# Design review: a minibinder against a halobacterial RelE/ParE family toxin

The binder covered a mostly helical surface of its target, a type II toxin-antitoxin system RelE/ParE family toxin from Halobacteria. That surface ran from a hydrophobic patch of tryptophan, leucine and isoleucine to a cluster of acidic residues, with a loop alongside. The 67-residue minibinder laid its strands against it.

Target sequence: MSTETGRPRYVIYLNEACEQLDDLDNSLERRIRKQSEEFLHVWNASDVFNKSVTDDVDYIKKDRGETRAFGTYIALNGYHILLVLTVFKEDVKNDYWLQNAIYQSRAEDYQEELEDVSQDGPLDTYIENLRNNDDYIVVGPRE

Starting binder: SNEYEATILEPVKVAGKRVKFVMSPDGKEFAVFVTGGEYVRWSKAKTYAEGKRKYLELIEQVKREAQ

Predicted complex (target, then binder):
């Protein structure tokens, strides 16, 4: 599948991000999802990011406001995945160094999980299992 | 380039979780935390010695929880 056609792209909102999105009003949720899901359409995958937070975590671009999303981009076995790790309201007075370190560690955890799963076969099954799990939101082509 | 933590000791993987001992970018603060579980646990420390003690304690806690 992924070796015969283009490289499939997915946006996956992890459980914490889903919980945060559920707490937003509908218009803000739609805006953040639109910004993140541009990943499916941009020519260069990096065009969805504003700046680095850590080695593996970036801010996803936003139009305005204080609400931020952290994402990590994983290219693996011909798949292109944007994991949305969290959504939060940024307070410019706070020092976020520990939060950033924690999300870097979580990004490493998910990267390792995907690498381990990919040793057992194509990621299609893993992605479909996430799509069927109420704790996640998966956007991208269906199998 | 990035202004985030410096890992002080090699992270430890135990029971599918990752335990880290980290220092703030300005070198003045320390923290320990564990990721890979349902929720993240963390604690700050003001000194290397305090941080290392908490790091070793957290590793042992994670080991005990896995038994």
């Amino acid at each position: 599948m992924s070796t015969e056609t283009g490289r499939p792209r997915y946006v996956i909102y992890l459980n914490e991000a889903c919980e945060q999105l559920d707490d937003l009003d509908n218009s803000l949720e739609r805006r953040i999802r639109k910004q993140s899901e541009e990943f499916l359409h941009v020519w260069n995958a990096s065009d969805v990011f504003n700046k680095s937070v850590t080695d593996d975590v970036d801010y996803i671009k936003k139009d305005r406001g204080e609400t931020r999303a952290f994402g990590t981009y994983i290219a693996l076995n011909g798949y292109h995945i944007l994991l949305v790790l969290t959504v939060f309201k940024e307070d410019v007075k706070n020092d976020y160094w520990l939060q950033n370190a924690i999300y870097q560690s979580r990004a490493e955890d998910y990267q390792e999980e995907l690498e381990d799963v990919s040793q057992d076969g194509p990621l299609d099954t893993y992605i479909e299992n996430l799509r069927n799990n109420d704790d996640y939101i998966v956007v991208g082509p269906r199998e | 380039s990035n202004e985030y933590e410096a890992t002080i000791l090699e992270p430890v993987k135990v029971a599918g979780k990752r335990v880290k001992f980290v220092m703030s970018p300005d070198g003045k603060e320390f923290a320990v935390f564990v990721t890979g579980g349902e929720y993240v646990r963390w604690s700050k420390a003001k000194t290397y010695a305090e941080g290392k003690r908490k790091y070793l304690e957290l590793i042992e806690q994670v080991k005990r929880e896995a038994q």

All structures and outcomes here are computed predictions that have not been verified by measurement. Each candidate carried replacements in the parent, the best binder up to that point.

## 1. p.Tyr4Trp and p.Arg18Thr

Binder Tyr4 lay against target loop residues Thr54 and Asp55, hydrogen bonding to the latter, while Arg18 on strand 2 formed salt bridges with target Glu108, Asp109 and Glu112. Once both replacements were made, the predicted interaction was severely undermined. No reliable pose emerged, so lost charge pairing and the bulkier ring both remained possible causes.

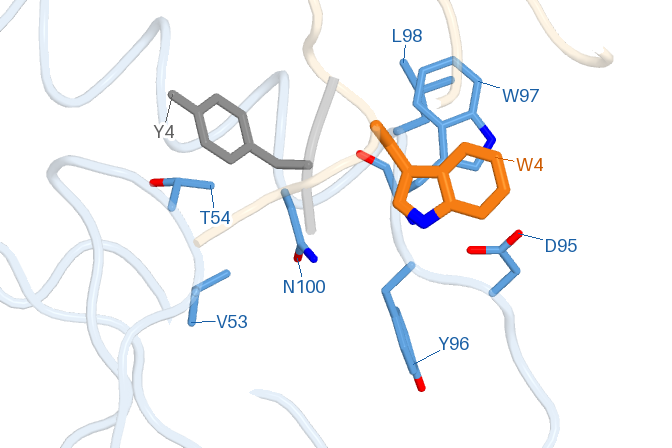
The p.Tyr4Trp replacement, overlaid on the parent's pose near target Val53, Thr54 and Trp97, with the old side chain gray, the new orange and target residues blue. These views use one predicted model apiece and draw its polar contacts as dashes; the text counts only contacts that most of the models share.

## 2. p.Val22Thr

Val22, on binder strand 2, rested against target Trp97. The p.Val22Thr change hurt predicted binding badly. Threonine only grazed the ring, binder Glu5 also left it, and Tyr4 lost its hydrogen bond to target Asp55. Since valine and threonine are similarly shaped, the site probably needed a nonpolar surface.

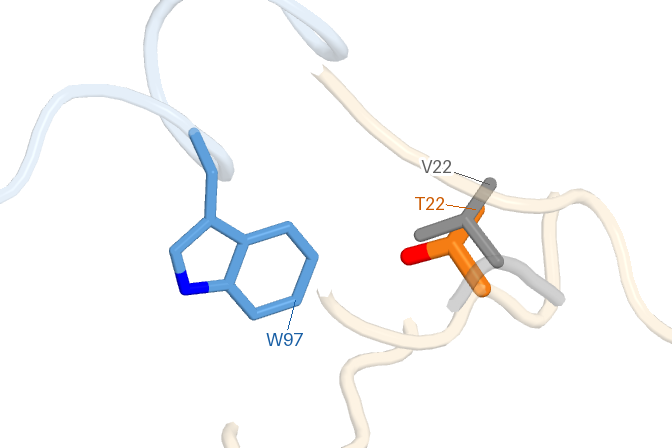
The p.Val22Thr replacement beside target Trp97.

## 3. p.Glu3Tyr and p.Phe33Ile

Binder loop residue Glu3 brushed target Val53 and Asn100, while Phe33 on strand 3 covered target Leu98, Ala101, Ile102 and Ser105. The predicted effect of the pair was much weaker binding. Tyr3 scarcely reached target Asp55, Ile33 missed target Ser105, and contacts shifted elsewhere. A branched side chain may have fitted the helix poorly, but neither replacement was tested alone.

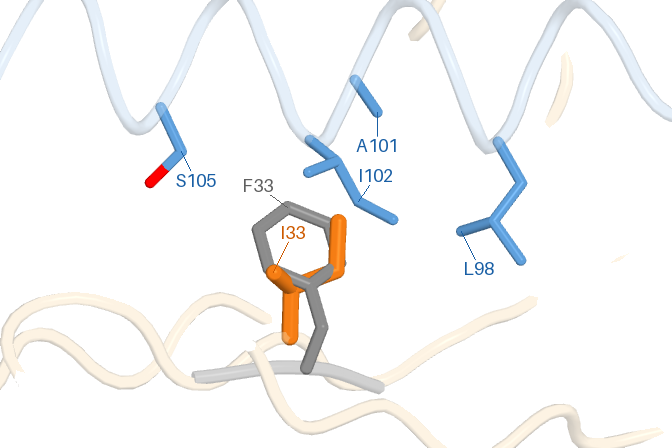
The p.Phe33Ile replacement with target Leu98, Ala101, Ile102 and Ser105.

## 4. p.Gly37Leu

Gly37, in the binder loop after strand 3, had no stable target contact. Per the model, binding after p.Gly37Leu moved upward, and this candidate became the parent. Leucine settled against target Asp109, Tyr110 and Glu113, and binder Glu38 gained a hydrogen bond to target Tyr136. The added side chain apparently extended the interface over surface that glycine could not cover.

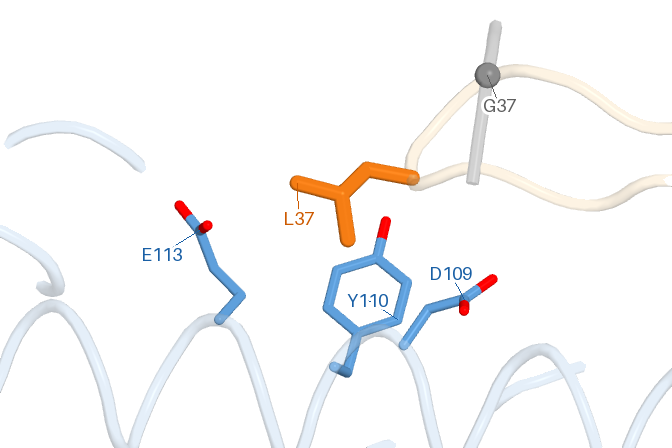
The p.Gly37Leu replacement with target Asp109, Tyr110 and Glu113, the old binder overlaid on the new pose.

## 5. p.Arg18Ala and p.Phe33Tyr

Binder Arg18 paired with the target's acidic cluster, and Phe33 sat on its hydrophobic patch. When both replacements were introduced, modelled binding declined. Ala18 made no lasting contact, binder Lys13 and Lys20 lost their salt bridges too, and Tyr33 missed target Ser105. Lost charge pairing was a plausible cause, though the added hydroxyl may have contributed.

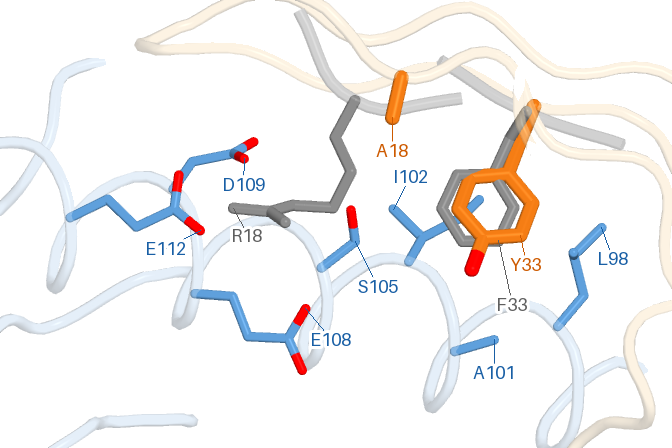
The p.Phe33Tyr and p.Arg18Ala replacements with target Leu98, Ile102, Glu108, Asp109 and Glu112.

## 6. p.Phe33Met and p.Gly36Ala

On binder strand 3, Phe33 spanned target Leu98 to Ser105, and Gly36 lightly touched target Asp109. Once both replacements were made, the predicted interaction was about preserved, and the parent stayed. Met33 kept only target Ala101 and Ile102, while the Ala36 backbone hydrogen bonded to target Asp109. Flexible methionine may have sufficed, or the two effects may have cancelled.

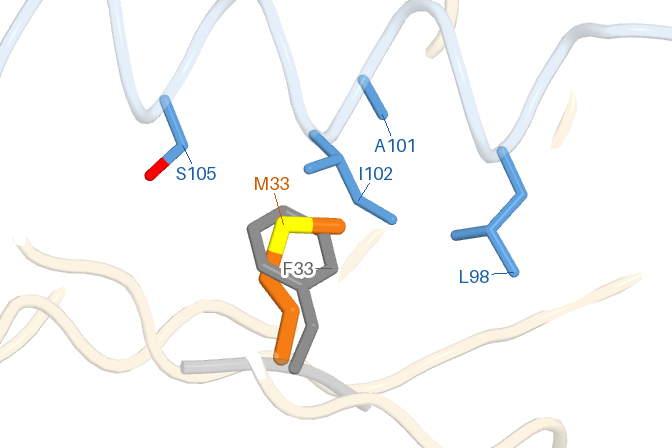
The p.Phe33Met replacement with target Leu98, Ala101, Ile102 and Ser105.

## 7. p.Glu38Asp

Binder loop residue Glu38 hydrogen bonded to target Tyr136. The p.Glu38Asp change was roughly neutral for computed binding and was not kept. The shorter aspartate lost that bond and only skimmed target Asn15, suggesting that the bond mattered little.

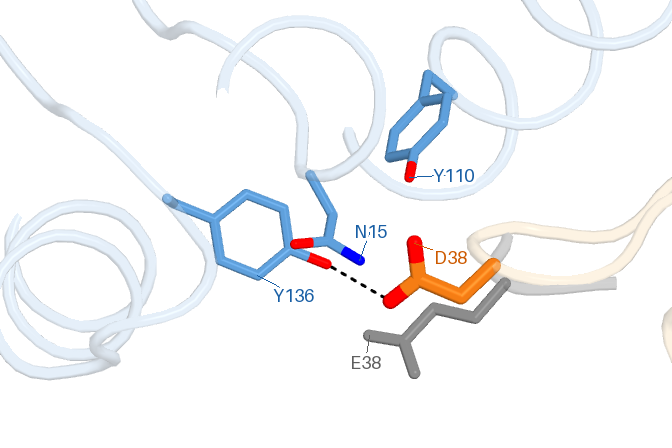
The p.Glu38Asp replacement with target Asn15, Tyr110 and Tyr136.

## 8. p.Pro25Ala and p.Ala31Asp

Binder loop residue Pro25 leaned on target Trp97, and Ala31 on strand 3 met target Trp97 and Leu98. The expected effect of replacing both was far weaker binding. Ala25 lost contact, Asp31 stayed against both hydrophobic residues, and binder Lys44 left target Leu98. Burying a carboxylate and removing the proline ring could each have been costly.

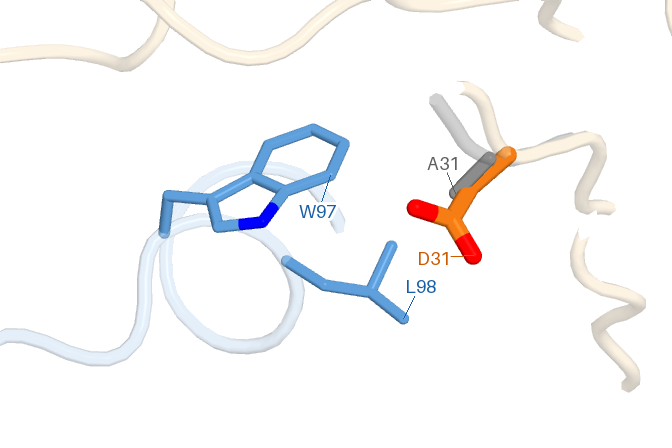
The p.Ala31Asp replacement with target Trp97 and Leu98.

## 9. p.Glu29Arg

Binder loop residue Glu29 touched and hydrogen bonded to target Trp97, close to the like charge of target Asp95. Per the model, binding after p.Glu29Arg moved neither up nor down, leaving the parent in place. Arginine still touched the ring but exchanged the hydrogen bond for a salt bridge with target Asp95, apparently an even trade.

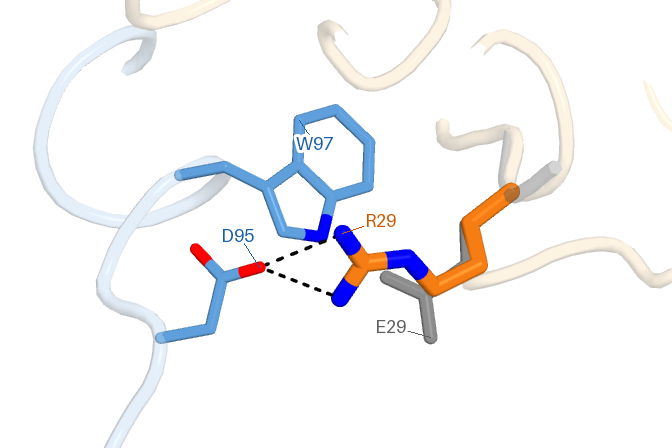
The p.Glu29Arg replacement with target Asp95 and Trp97.

## 10. p.Leu37Phe

Binder Leu37 lay against target Asp109, Tyr110 and Glu113. When p.Leu37Phe was introduced, predicted binding declined. Phenylalanine found no stable contact, and binder Glu38 lost its bond to target Tyr136. The larger, flat ring probably did not fit where leucine had.

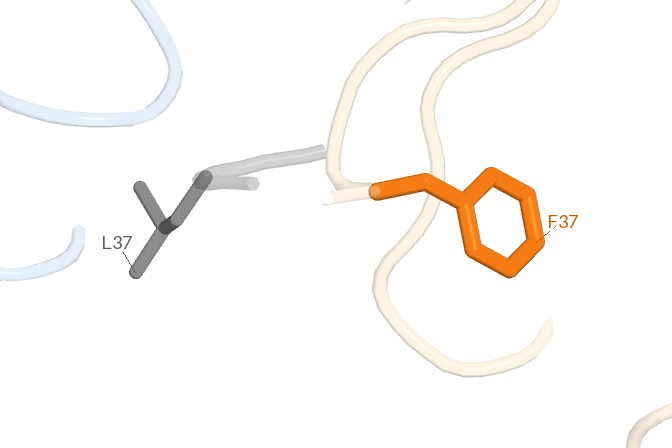
The p.Leu37Phe replacement, the old binder overlaid on the new pose, with no target residue near enough to draw.

## 11. p.Glu3Asp

Glu3, near the binder's N terminus, only brushed target Asn100. Once p.Glu3Asp was made, the modelled interaction stayed about as in the parent, which was retained. Asp3 had no lasting contact, consistent with a conservative change at the interface's edge.

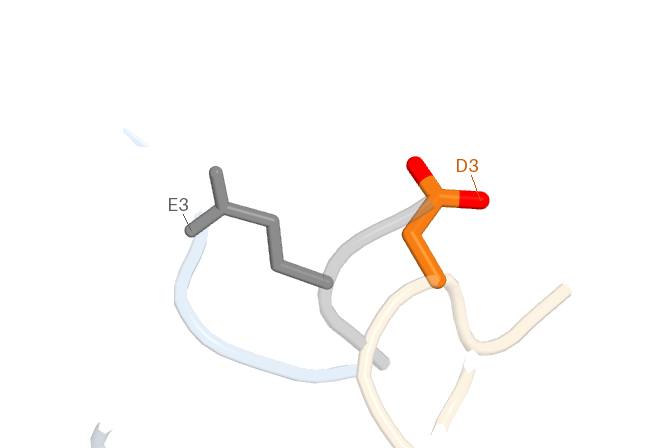
The p.Glu3Asp replacement, the old binder overlaid on the new pose, with no target residue in drawing range.

## 12. p.Tyr4Arg and p.Ala49Glu

Binder Tyr4 rested on target Thr54 and Asp55, whereas Ala49 in the binder's helix had no stable target contact. The double change helped predicted binding, and both replacements passed into the new parent. Arg4 kept target Thr54 and formed a salt bridge with Asp55, although binder Lys20 and Glu29 lost some contacts. The new charge pair was the likelier explanation, but Glu49, still off the interface, could have acted indirectly.

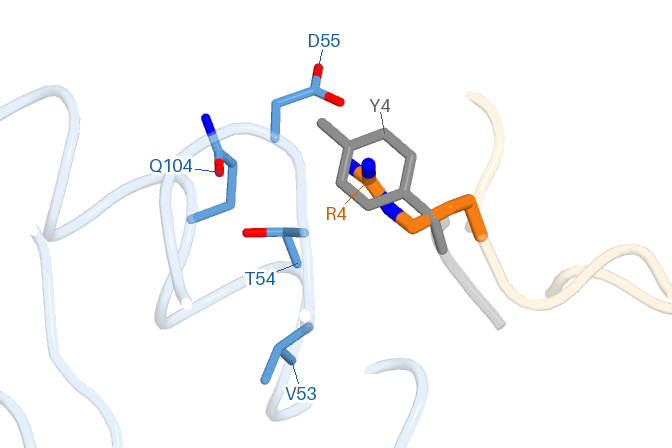
The p.Tyr4Arg replacement with target Val53, Thr54, Asp55 and Gln104.

## 13. p.Arg4Tyr and p.Glu29Arg

Binder Arg4 held target Thr54 and Asp55, and Glu29 hydrogen bonded to target Trp97. The predicted effect of these replacements was weaker binding. Tyr4 moved to target Ala101 and Gln104, binder Glu5 lost its packing, and Arg29 paired with target Asp95. Because p.Glu29Arg had been neutral in an earlier parent, losing Arg4 seemed the more probable cause.

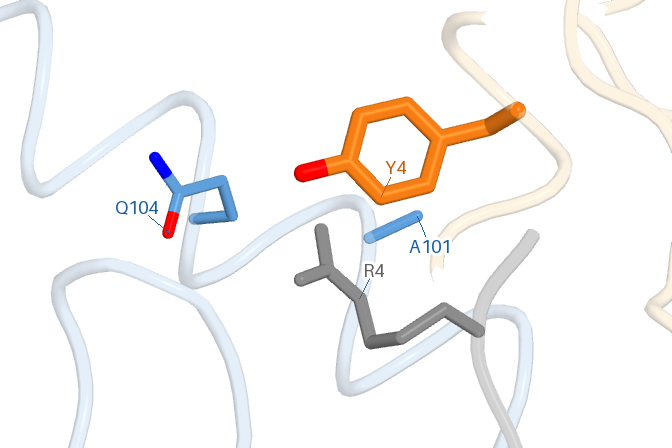
The p.Arg4Tyr replacement with target Ala101 and Gln104, the old binder overlaid on the new pose.

## 14. p.Lys13Arg

Lys13, on binder strand 1, formed a salt bridge with target Glu112. Per the model, binding after p.Lys13Arg stayed about level, and the replacement was not kept. Arginine preserved the bridge, and binder Arg18 added a hydrogen bond to target Ser105. Either positive side chain appeared to serve.

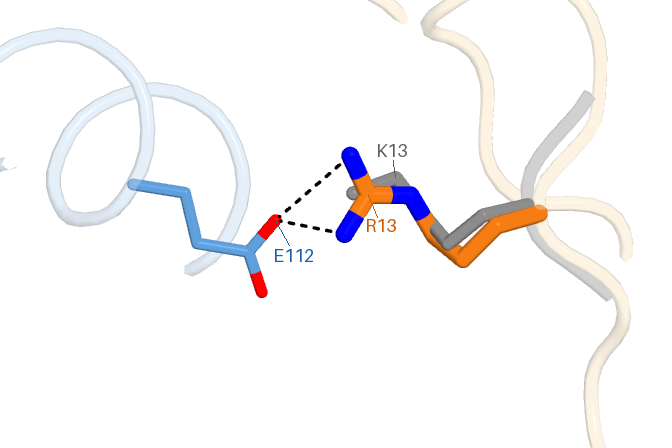
The p.Lys13Arg replacement beside target Glu112.

## 15. p.Phe30Val

Phe30, on binder strand 3, made only glancing contact with target Trp97. When p.Phe30Val was introduced, computed binding declined. Valine touched just as lightly, but binder Arg4 left the target loop, and binder Ala6 met target Trp97 in place of Glu5. Phenylalanine may have supported the binder's own structure and so positioned its N terminus.

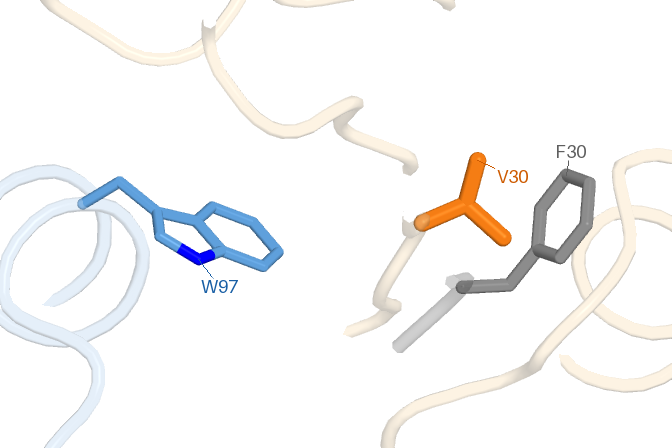
The p.Phe30Val replacement near target Trp97.

## 16. p.Ser24Tyr and p.Leu37Ile

In separate binder loops, Ser24 met target Trp97 and Leu37 met target Asp109, Tyr110 and Glu113. Once both were replaced, the predicted interaction was greatly undermined. There was no dependable pose to explain why. Tyrosine may have crowded the tryptophan, or isoleucine's branching may have disturbed its loop.

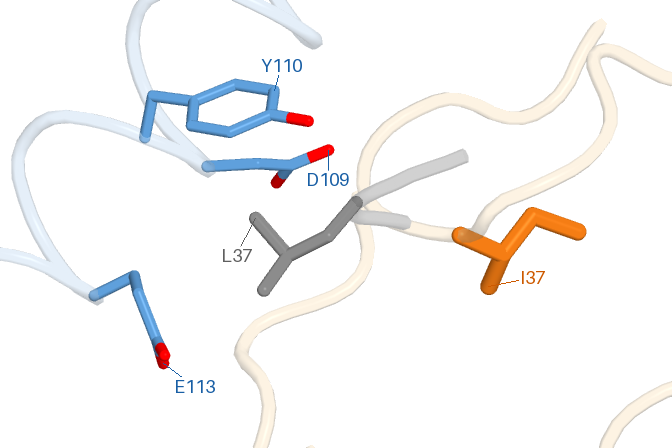
The p.Leu37Ile replacement, overlaid on the parent's pose, with target Asp109, Tyr110 and Glu113.

## 17. p.Glu3Pro and p.Lys20Tyr

Binder Glu3 had no stable contact in this parent, and Lys20 on strand 2 grazed target Ser105. The combined change hurt modelled binding severely. Pro3 met target Ala101 and Gln104, while Tyr20 covered target Ser105 and hydrogen bonded to Asp109. However, binder Arg4 left the target loop and Glu5 left target Trp97. The rearranged N terminus may have cost more than the new contacts gave.

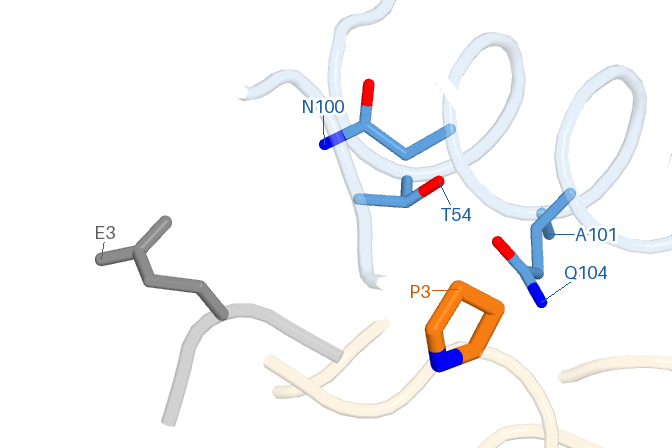
The p.Glu3Pro replacement with target Thr54, Asn100, Ala101 and Gln104, the old binder overlaid on the new pose.

## 18. p.Ala31Leu

Binder Ala31 sat against target Trp97 and Leu98. The computed effect of p.Ala31Leu was weaker binding. Leucine kept both contacts, but binder Val22 lost target Trp97, Phe33 lost target Leu98, and Arg4 lost its salt bridge. The extra bulk probably held neighbouring side chains away from the target.

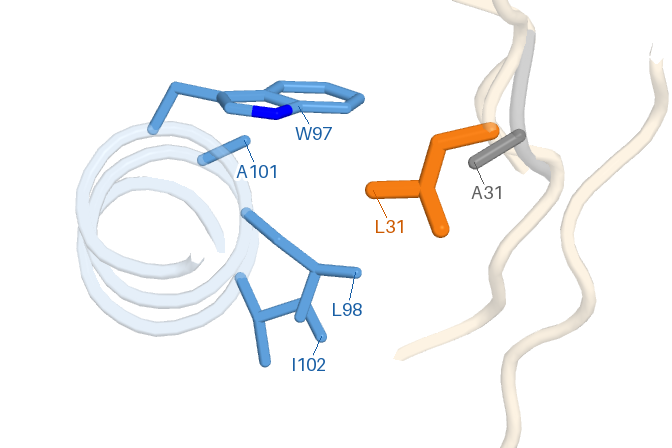
The p.Ala31Leu replacement with target Trp97, Leu98, Ala101 and Ile102.

## 19. p.Ser24Ile and p.Lys44Val

Binder Ser24 bordered target Trp97, and Lys44 on strand 4 lay against target Leu98. Per the model, binding after these replacements moved sharply downward. The binder could not be placed reliably, leaving the cause open. Isoleucine may have been too bulky, or valine too short to replace lysine's packing.

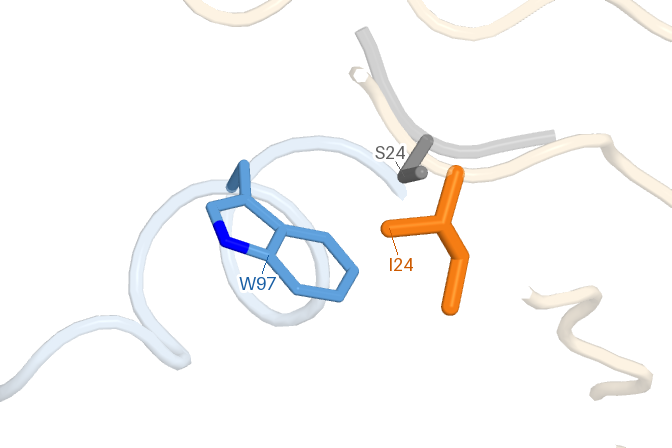
The p.Ser24Ile replacement beside target Trp97.

## The resulting design and what the predictions favored

The best design was candidate 12, which carried p.Tyr4Arg, p.Gly37Leu and p.Ala49Glu. It had a confidently modelled interface and was predicted to bind better than the start.

Final binder: SNEREATILEPVKVAGKRVKFVMSPDGKEFAVFVTGLEYVRWSKAKTYEEGKRKYLELIEQVKREAQ

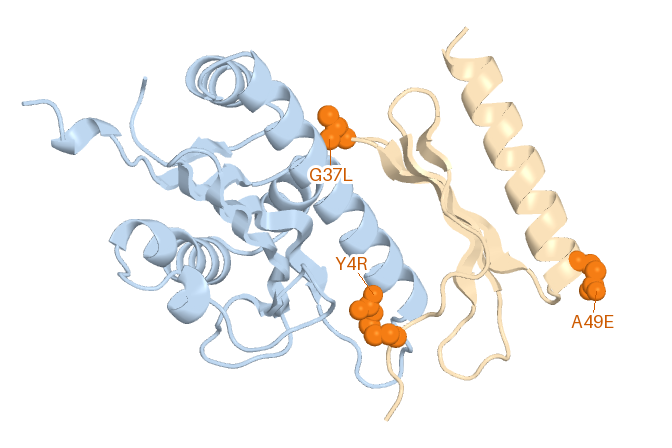
The whole final complex, with the target pale blue, the binder pale orange and the side chains that differ from the start as orange spheres.

The predictions favored close, largely nonpolar packing around target Trp97, Leu98, Ala101 and Ile102. In the binder, that meant nonpolar Val22, small Ala31 and a sizeable hydrophobic residue at 33, surrounded by Glu5, Ser24, Pro25, Trp42 and Lys44. Phe30 was preferred to valine despite its slight contact.

Toward the target's acidic residues, the predictions favored positive charge: binder Arg18 facing target Glu108, Asp109 and Glu112, lysine or arginine at binder position 13, and probably Arg4 facing target Asp55. Binder Thr35 supplied hydrogen bonds to target Ser105 and Asp109. Leucine at binder position 37, against target Asp109, Tyr110 and Glu113, gave the only predicted gain traced to a single replacement.

The model disfavored threonine at binder position 22 and extra bulk at 31 or 37. Paired replacements also cautioned, less firmly, against charge at 31, large residues at 24, removing Arg18, and changes that drew the binder's N terminus away from the target loop.